The target was 2-amino-4-hydroxy-6-hydroxymethyldihydropteridine diphosphokinase from Acinetobacter.

Target sequence: MNATVTCYLLALASNQQPHQYFQFARSALAQLGRVHWSKVYLIPCRDSIGADYWNAACLLESQLSAKQMQQWSKELEQQAGRIRPSHCITLDVDVIAWGNNLQQLNFNSRKMPLPLDVRIPLQDVGVKLQPQKIQHPYPCWNIDMLD

Starting minibinder sequence: MSEEAKEQIKLFKEFFKKDKAYYFRLLESFLKNFGGRITKKLLEKIKRDNPALYEALEEFAKEKGFKSFYEYIKR

Predicted starting complex, target first:
């Protein structure tokens, strides 16, 4: 069996039944390995077309390779019924970075630059993207409120 | 209460004073997706673990004319 564990940085979003789909995602990610969650943030859709988003990030330690993790994430979105393209997002799971540990993360260049709704929750999981903490007005709560 | 939570409460109060309607919309969005699940027990958990959110909910209820957020959700 593969004993190698990779640290994954994931970004999650939902603007359609986000309580349900965050519960679904949390349960599924816990099956893969140890998960450290950000708070969940309520952030309005910037273009005013879609509903308000729940946004979070997590660190996941998993034996899946980066290819397997990306494929697994796509399959999770499909299980949540995601339709592309759409302003109605049941679940978005983005693989932002991976590496041996938090200090040696390789960021996916196709995801850069990271938008504000990803950068805010990333602060909770120890990723330092800028020298000062982002000030924001958004309500937030711990993911264990979804229990 | 953590220093992070104290700072977030301060930020909430500053933003709330500047644009009350915006904050009420955010809180109504939260309640739309969560509100039917807020029991007294969950509200006590919010107060303990997410004090900035708790303060925002109490101010929301006060502005709606209720003595507390718990009274608001029982209405």
């Amino acid at each position: 069996m593969n004993a190698t564990v990779t640290c994954y940085l994931l970004a999650l979003a939902s603007n359609q039944q986000p309580h349900q789909y965050f519960q679904f995602a949390r349960s599924a990610l816990a099956q893969l390995g140890r998960v450290h969650w950000s708070k969940v943030y309520l952030i309005p859709c910037r273009d005013s077309i879609g509903a308000d988003y729940w946004n979070a990030a997590c660190l996941l330690e998993s034996q899946l390779s980066a290819k397997q993790m990306q494929q697994w994430s796509k399959e999770l979105e499909q299980q949540a019924g995601r339709i592309r393209p759409s302003h109605c997002i049941t679940l978005d799971v983005d693989v932002i970075a991976w590496g041996n540990n938090l200090q040696q993360l390789n960021f996916n260049s196709r995801k850069m630059p990271l938008p504000l709704d990803v950068r805010i929750p990333l602060q909770d999981v120890g990723v330092k993207l800028q020298p000062q903490k982002i000030q924001h007005p958004y309500p937030c709560w711990n993911i264990d409120m979804l229990d | 209460m953590s220093e992070e939570a104290k700072e977030q409460i301060k930020l909430f109060k500053e933003f709330f004073k500047k644009d009350k309607a915006y904050y009420f919309r955010l809180l109504e969005s939260f309640l739309k997706n969560f509100g039917g699940r807020i029991t007294k027990k969950l509200l006590e958990k919010i107060k303990r673990d997410n004090p900035a959110l708790y303060e925002a909910l109490e101010e929301f209820a006060k502005e709606k004319g209720f003595k507390s957020f718990y009274e608001y959700i029982k209405r």

Every structure and outcome here came from a computer's prediction of the interface, and none was measured at the bench.

## Design 1: Ser29Ile

We began in the binder's second helix, where Ser29 hydrogen-bonded to target Asp52. Under Ser29Ile, predicted affinity went down sharply, so the starting design remained the current lead. Isoleucine rested against Asp52 but had no hydroxyl to offer it. The likely cost was a charged carboxylate left facing hydrocarbon.

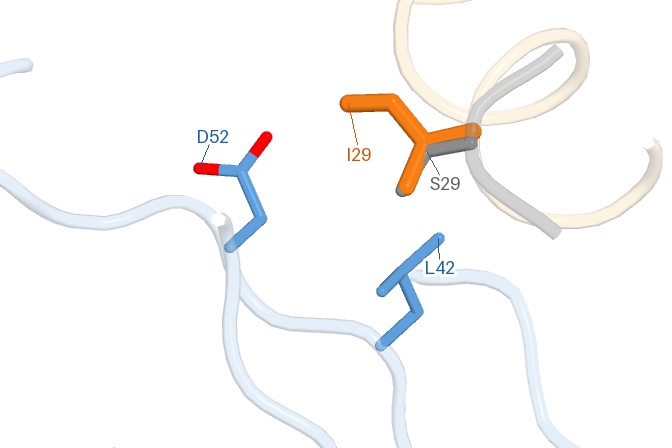
Ser29Ile beside target Leu42 and Asp52, with the old side chain gray, the new one orange and target residues blue. Here and below, any dashes link polar atoms that lie close in one sampled model; the text follows the consensus of the predictions, so the two can differ.

## Design 2: Tyr23Arg+Phe34Leu

Binder Tyr23 lay against target Pro137 and hydrogen-bonded to its backbone, while binder Phe34 nestled among target His19, Trp54, Trp141, Met145 and Leu146. With Tyr23Arg+Phe34Leu, the binder ranked far below the current lead in predicted binding. Arginine only grazed the proline, and leucine reached only Leu146. Removing either ring could have been responsible.

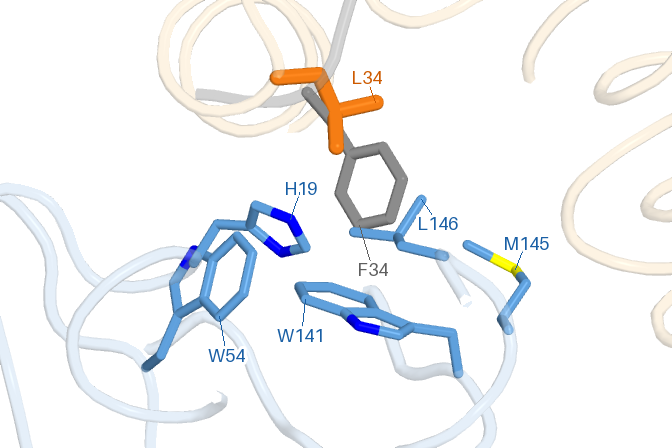
Phe34Leu among target His19, Trp54, Trp141, Met145 and Leu146.

## Design 3: Phe34Trp

Next, binder Phe34 alone changed, in that same largely hydrophobic pocket. The computed binding outcome for Phe34Trp, against the current lead, was a wash, and phenylalanine stayed. Tryptophan kept the same target partners, suggesting that the pocket accepted a larger aromatic side chain without rewarding it.

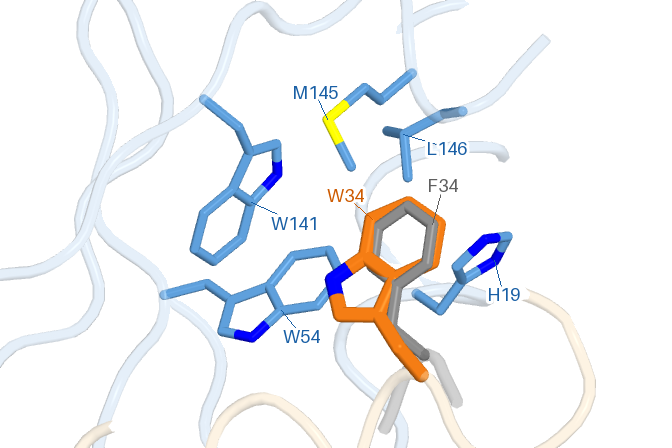
Phe34Trp among target His19, Trp54, Trp141, Met145 and Leu146.

## Design 4: Leu11Ile+Tyr23Lys

Leu11, in the binder's first helix, leaned on target Gln135, and binder Tyr23 held target Pro137. The Leu11Ile+Tyr23Lys variant was predicted to be a weaker binder than the current lead. Isoleucine merely brushed the target loop from Gln135 to Pro137, while lysine kept the backbone hydrogen bond without the packing. A looser fit along this loop was a plausible cause.

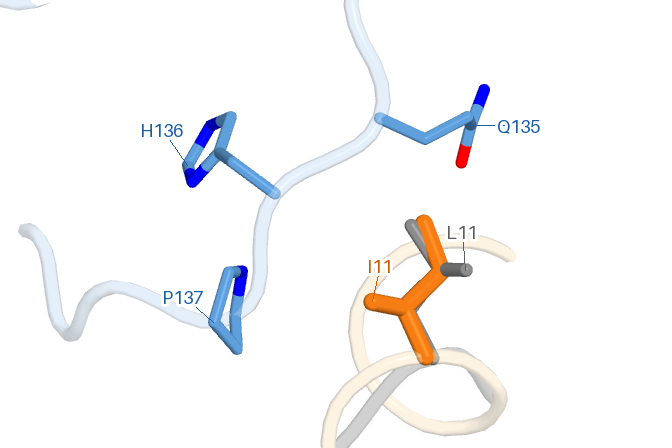
Leu11Ile beside target Gln135, His136 and Pro137.

## Design 5: Tyr23Arg+Ser29Asn

This pair replaced the binder's hydrogen-bond partners for target Pro137 and Asp52. It seemed from the prediction that Tyr23Arg+Ser29Asn bound far less strongly than the current lead. The binder could not be placed reliably on the target, so there were no contacts to explain the result.

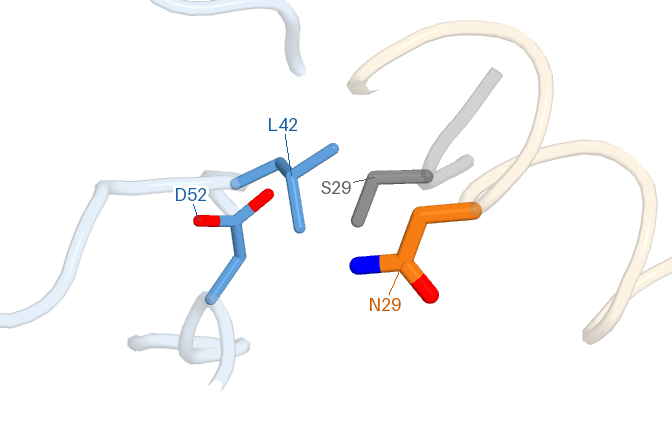
Ser29Asn with target Leu42 and Asp52.

## Design 6: Glu7Tyr+Arg37Ser

Glu7, in the binder's first helix, skimmed target Gln135, and Arg37, in a binder loop, lay against target His19. Under Glu7Tyr+Arg37Ser, modelled affinity went down. Tyrosine met target Lys133 and hydrogen-bonded to Gln135, but serine let go of His19, and binder Lys45 lost its salt bridge to target Asp144. Those losses may have outweighed the additions.

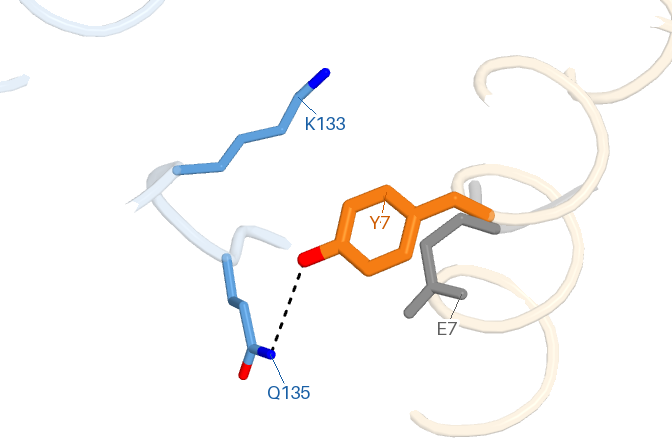
Glu7Tyr beside target Lys133 and Gln135.

## Design 7: Tyr22Glu+Asn50Ser

Tyr22, in the binder's second helix, rested on target Pro44. Asn50, in a binder loop, touched target Trp141 and hydrogen-bonded to the backbone of target Asn142. With Tyr22Glu+Asn50Ser, the binder ranked above the current lead in predicted binding, and both substitutions were carried forward.

Glutamate hardly reached Pro44, and serine kept only the Trp141 contact. Elsewhere, though, binder Gln8 bonded to the backbone of target His136, and binder Phe12 settled on target Pro137 and Tyr138. Perhaps the first helix sat better, but neither substitution could be credited alone.

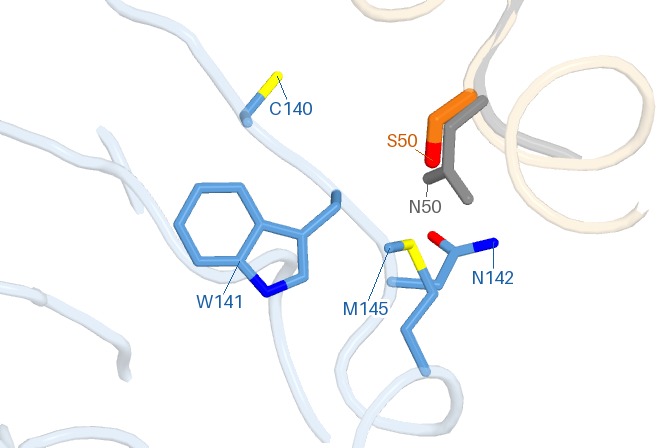
Asn50Ser beside target Cys140, Trp141, Asn142 and Met145.

## Design 8: Gln8Ser+Asp49His

Binder Gln8 now held the backbone of target His136, while Asp49, in the binder's third helix, sat near the similarly charged target Asp144. The predicted binding outcome for Gln8Ser+Asp49His, relative to the current lead, was a large loss. Serine made no lasting contact, histidine just brushed target Asn142, and binder Lys45 lost its salt bridge. Any relief from charge repulsion apparently failed to compensate.

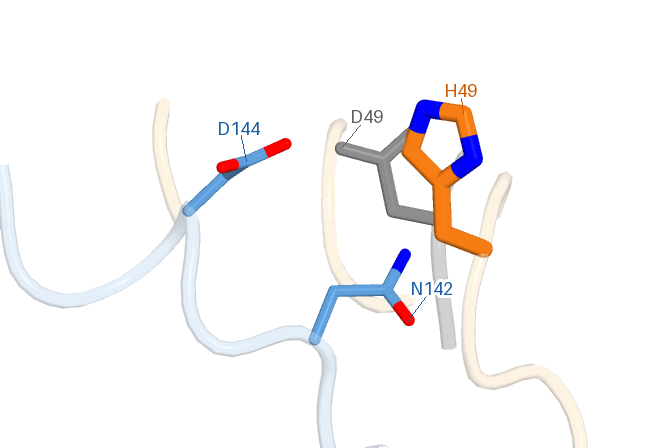
Asp49His beside target Asn142 and Asp144.

## Design 9: Leu26Tyr+Asp49Glu

Leu26, in the binder's second helix, fitted against target Pro44 and Pro139, and binder Asp49 still faced target Asp144. The Leu26Tyr+Asp49Glu variant was computed to be a much weaker binder than the current lead. Tyrosine kept the proline contacts, and glutamate bonded to target Asn142 while staying near Asp144. However, binder Phe34 came away from target His19, Trp54 and Trp141, so the larger side chains may have shifted the binder.

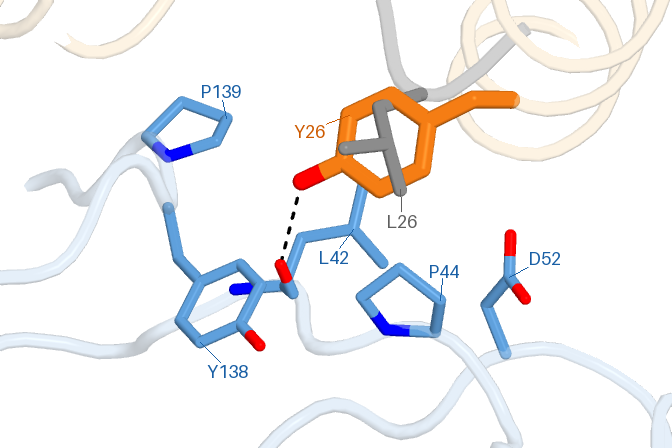
Leu26Tyr among target Leu42, Pro44, Asp52, Tyr138 and Pro139.

## Design 10: Leu11Lys+Phe15Lys

Back in the first helix, binder Leu11 and Phe15 covered target Gln135 and Pro137, respectively. In the prediction, Leu11Lys+Phe15Lys appeared to bind less strongly than the current lead. The lysines preserved those contacts, and position 11 even added target His136 and Pro137, so local packing did not explain the drop. Partly burying charges may have been costly, and binder Lys45 also lost its salt bridge.

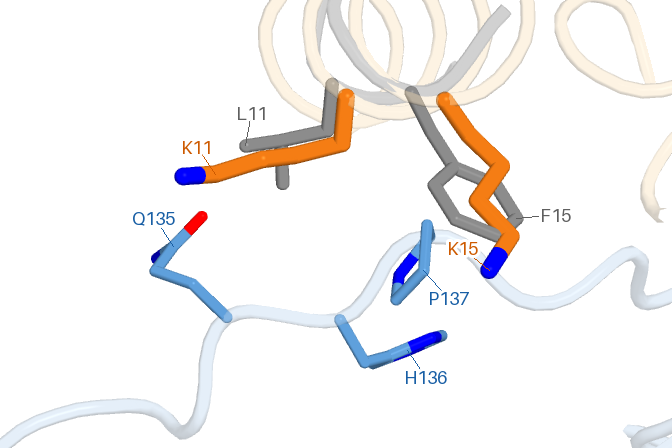
Leu11Lys+Phe15Lys beside target Gln135, His136 and Pro137.

## Design 11: Ser29Thr

Here we returned to binder Ser29 and its hydrogen bond to target Asp52. Under Ser29Thr, predicted affinity went up, and this design became the current lead. Threonine kept the bond and added packing against target Leu42 and Asp52, while binder Asn33 gained a hydrogen bond to target Trp54. Isoleucine had offered packing at the price of the hydroxyl; threonine probably helped because it supplied both.

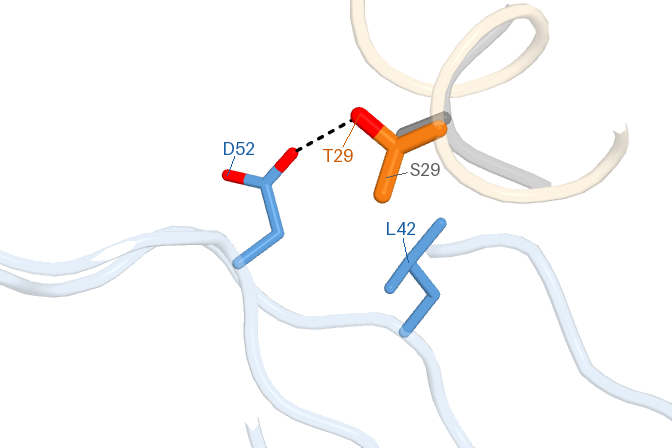
Ser29Thr beside target Leu42 and Asp52.

## Design 12: Phe15Met+Leu42Asn

Binder Phe15 touched target Pro137, and the binder's own Leu42, in its third helix, touched target Met145. With Phe15Met+Leu42Asn, the binder ranked alongside the current lead in predicted binding, and neither substitution was kept. Both new residues retained those partners, and asparagine added a hydrogen bond to the Met145 backbone. Binder Lys45 lost its salt bridge, so the changes may have cancelled out.

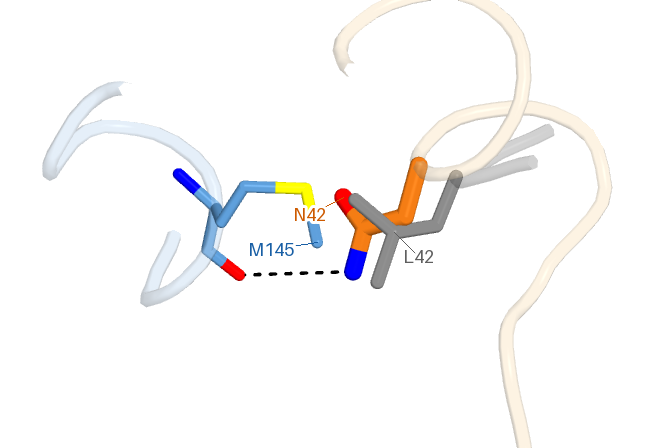
Binder Leu42Asn beside target Met145.

## Design 13: Leu11Trp+Leu26Tyr

Binder Leu11 lay on target Gln135, and binder Leu26 now sat among target Leu42, Pro44, Asp52 and Pro139. The modelled binding outcome for Leu11Trp+Leu26Tyr, against the current lead, was a heavy loss. Tryptophan stayed on Gln135 and added a hydrogen bond, while tyrosine traded target Leu42 and Asp52 for Tyr138. As in design 9, tyrosine may have been too bulky here, although it was never tried alone.

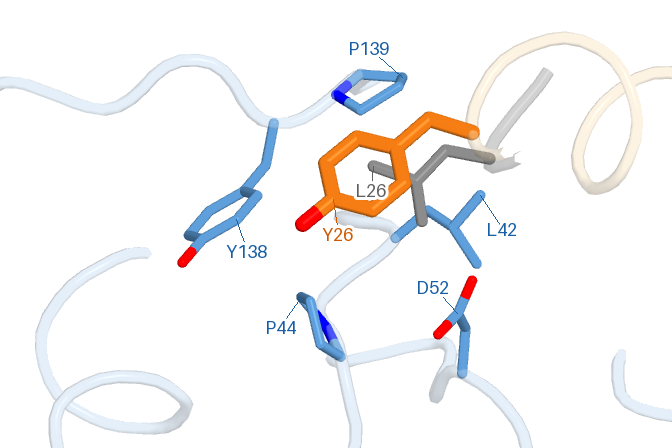
Leu26Tyr among target Leu42, Pro44, Asp52, Tyr138 and Pro139.

## Design 14: Thr29Tyr+Phe34Gln

Binder Thr29 engaged target Leu42 and Asp52, and binder Phe34 filled the pocket around target Trp54 and Trp141. The Thr29Tyr+Phe34Gln variant was predicted to be a far weaker binder than the current lead. Tyrosine found hydrogen bonds to target Asn15 and Asp52 and extra packing on target Ala51. Glutamine, though, managed only a backbone hydrogen bond with target His19. Losing the aromatic packing was a likely contributor.

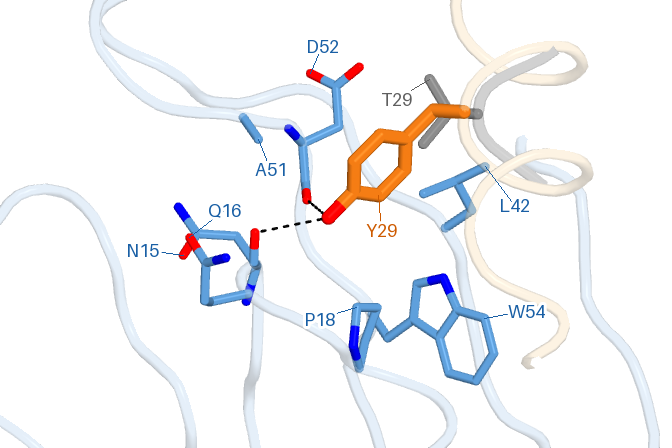
Thr29Tyr with target residues including Asn15, Leu42, Ala51 and Asp52.

## Design 15: Phe16Trp+Phe24Met

Phe16 and Phe24, in the binder's first and second helices, had no consistent contact with the target. It seemed from the prediction that Phe16Trp+Phe24Met bound more strongly than the current lead, and the pair was carried forward.

Neither new residue settled on the target, so direct contacts offered no explanation. Elsewhere, binder Glu7, Leu11 and Tyr23 gained interactions with target Gln135, His136 and Pro137, respectively, while binder Phe12 left that loop. Repacking within the binder may have adjusted how its helices met the target.

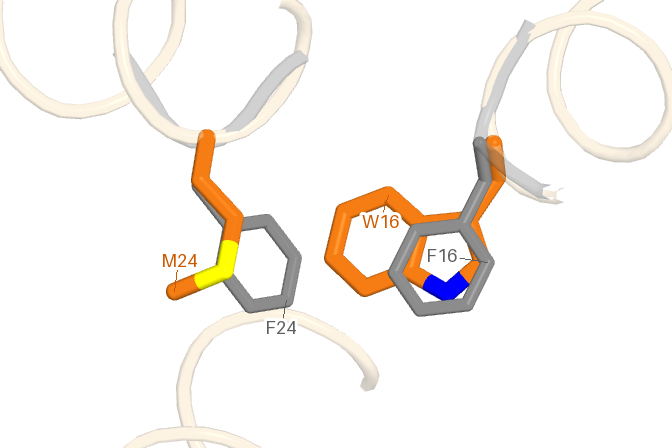
Phe16Trp+Phe24Met, with no target residue near enough to be drawn.

## Design 16: Leu53Trp

Leu53, in the binder's fourth helix, rested against target Trp141. Under Leu53Trp, expected affinity fell steeply from that of the current lead. The new ring lay on target Pro139 instead, and binder Leu11, Phe34 and Lys45 each lost some packing. Tryptophan probably could not fit the space that leucine had occupied and disturbed the wider interface.

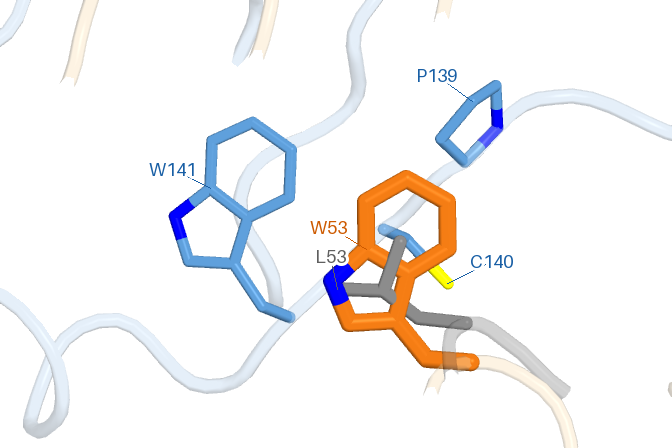
Leu53Trp beside target Pro139, Cys140 and Trp141.

## Design 17: Phe15Ala+Thr29Asn

Binder Phe15 covered target Pro137, while binder Thr29 touched target Leu42 and bonded to target Asp52. With Phe15Ala+Thr29Asn, the binder ranked below the current lead in computed binding. Alanine still reached the proline, and asparagine kept target Leu42 but bonded to target Trp54 in place of Asp52. Either the smaller surface at position 15 or the redirected bond could have mattered.

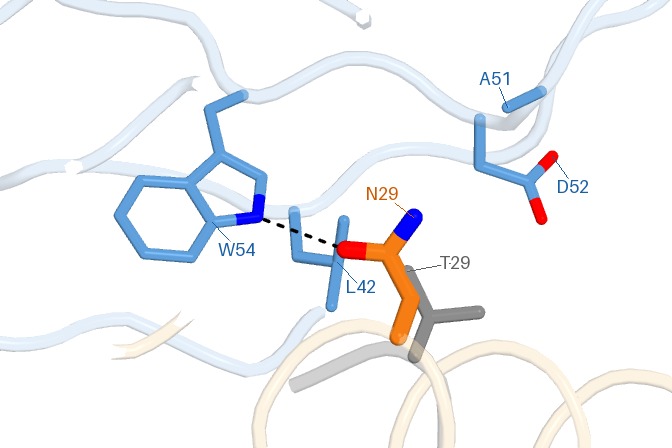
Thr29Asn beside target Leu42, Ala51, Asp52 and Trp54.

## Design 18: Leu11Lys+Leu26Val

Binder Leu11 lay along target Gln135 and His136, and binder Leu26 contacted target Leu42, Pro44, Asp52 and Pro139. The predicted binding outcome for Leu11Lys+Leu26Val, compared with the current lead, was a large loss. Lysine extended to target Pro137, valine fell short of Asp52, and binder Glu7 and Tyr23 lost their hydrogen bonds to the target loop. Both the added charge and the shorter side chain may have contributed.

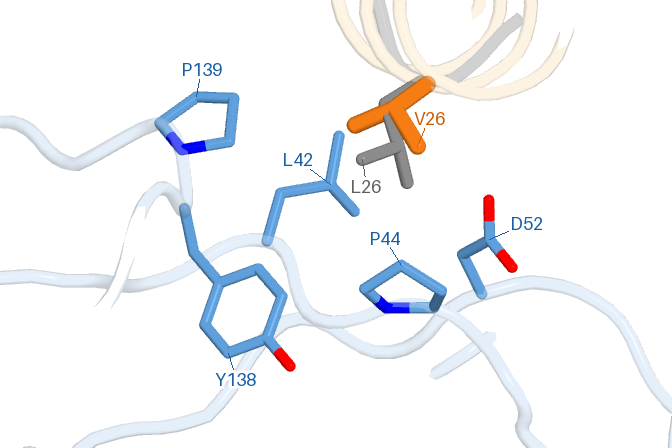
Leu26Val among target Leu42, Pro44, Asp52, Tyr138 and Pro139.

## Design 19: Phe15Val+Phe34His

These substitutions replaced the binder's rings on target Pro137 and in the pocket around target Trp54 and Trp141. The Phe15Val+Phe34His variant was modelled as a weaker binder than the current lead. Valine kept the proline contact, while histidine held target His19, Trp54 and Met145 but lost Trp141 and Leu146. A smaller, more polar ring probably suited the pocket less well, though valine's share was unknown.

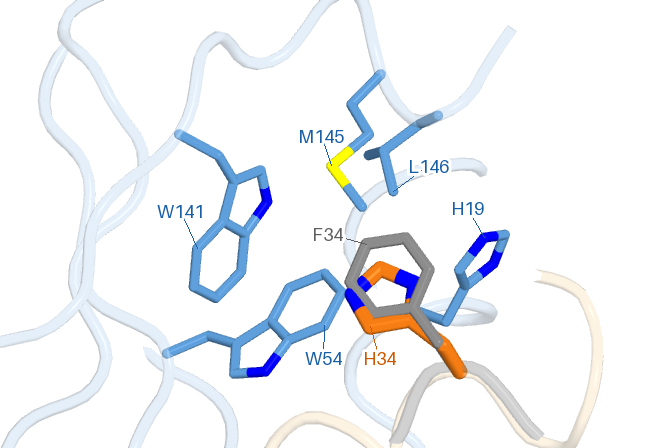
Phe34His among target His19, Trp54, Trp141, Met145 and Leu146.

## What the predictions favored

The best design overall was design 15, which carried Phe16Trp+Tyr22Glu+Phe24Met+Ser29Thr+Asn50Ser. It was predicted to bind far better than the starting design, with a confidently modelled interface.

Final sequence: MSEEAKEQIKLFKEFWKKDKAEYMRLLETFLKNFGGRITKKLLEKIKRDSPALYEALEEFAKEKGFKSFYEYIKR

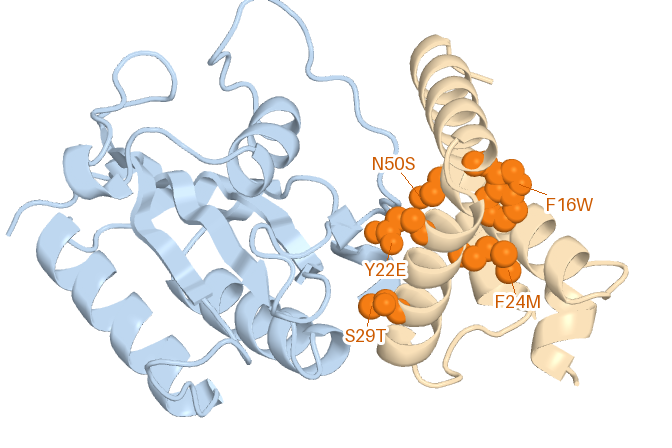
The whole final complex, with the target pale blue, the binder pale orange and side chains that differ from the start as orange spheres.

The predictions favored an interface centered on the binder's second helix. Position 34 called for a large aromatic side chain, phenylalanine or tryptophan, in the pocket around target Trp54 and Trp141. Position 29 did best with threonine, which both packed and hydrogen-bonded to target Asp52. Leucine suited position 26, against target Pro44 and Pro139, and tyrosine suited position 23, against target Pro137, though the evidence for both came from paired substitutions.

Around that center, the favored binder kept Leu11 and a sizeable hydrophobic residue at position 15 along the target's Gln135 to Pro137 loop, with its Leu53 against target Trp141. It also retained salt bridges from its Glu4 to target Lys39 and Lys133, its Arg25 to target Asp52, and its Lys45 to target Asp144. Positions without direct contact mattered too, as Phe16Trp+Phe24Met showed.

The predictions argued most directly against isoleucine at binder position 29 and tryptophan at 53. Less directly, they disfavored smaller or polar residues at 34, tyrosine or valine at 26, and positive charges at 11, 15 and 23.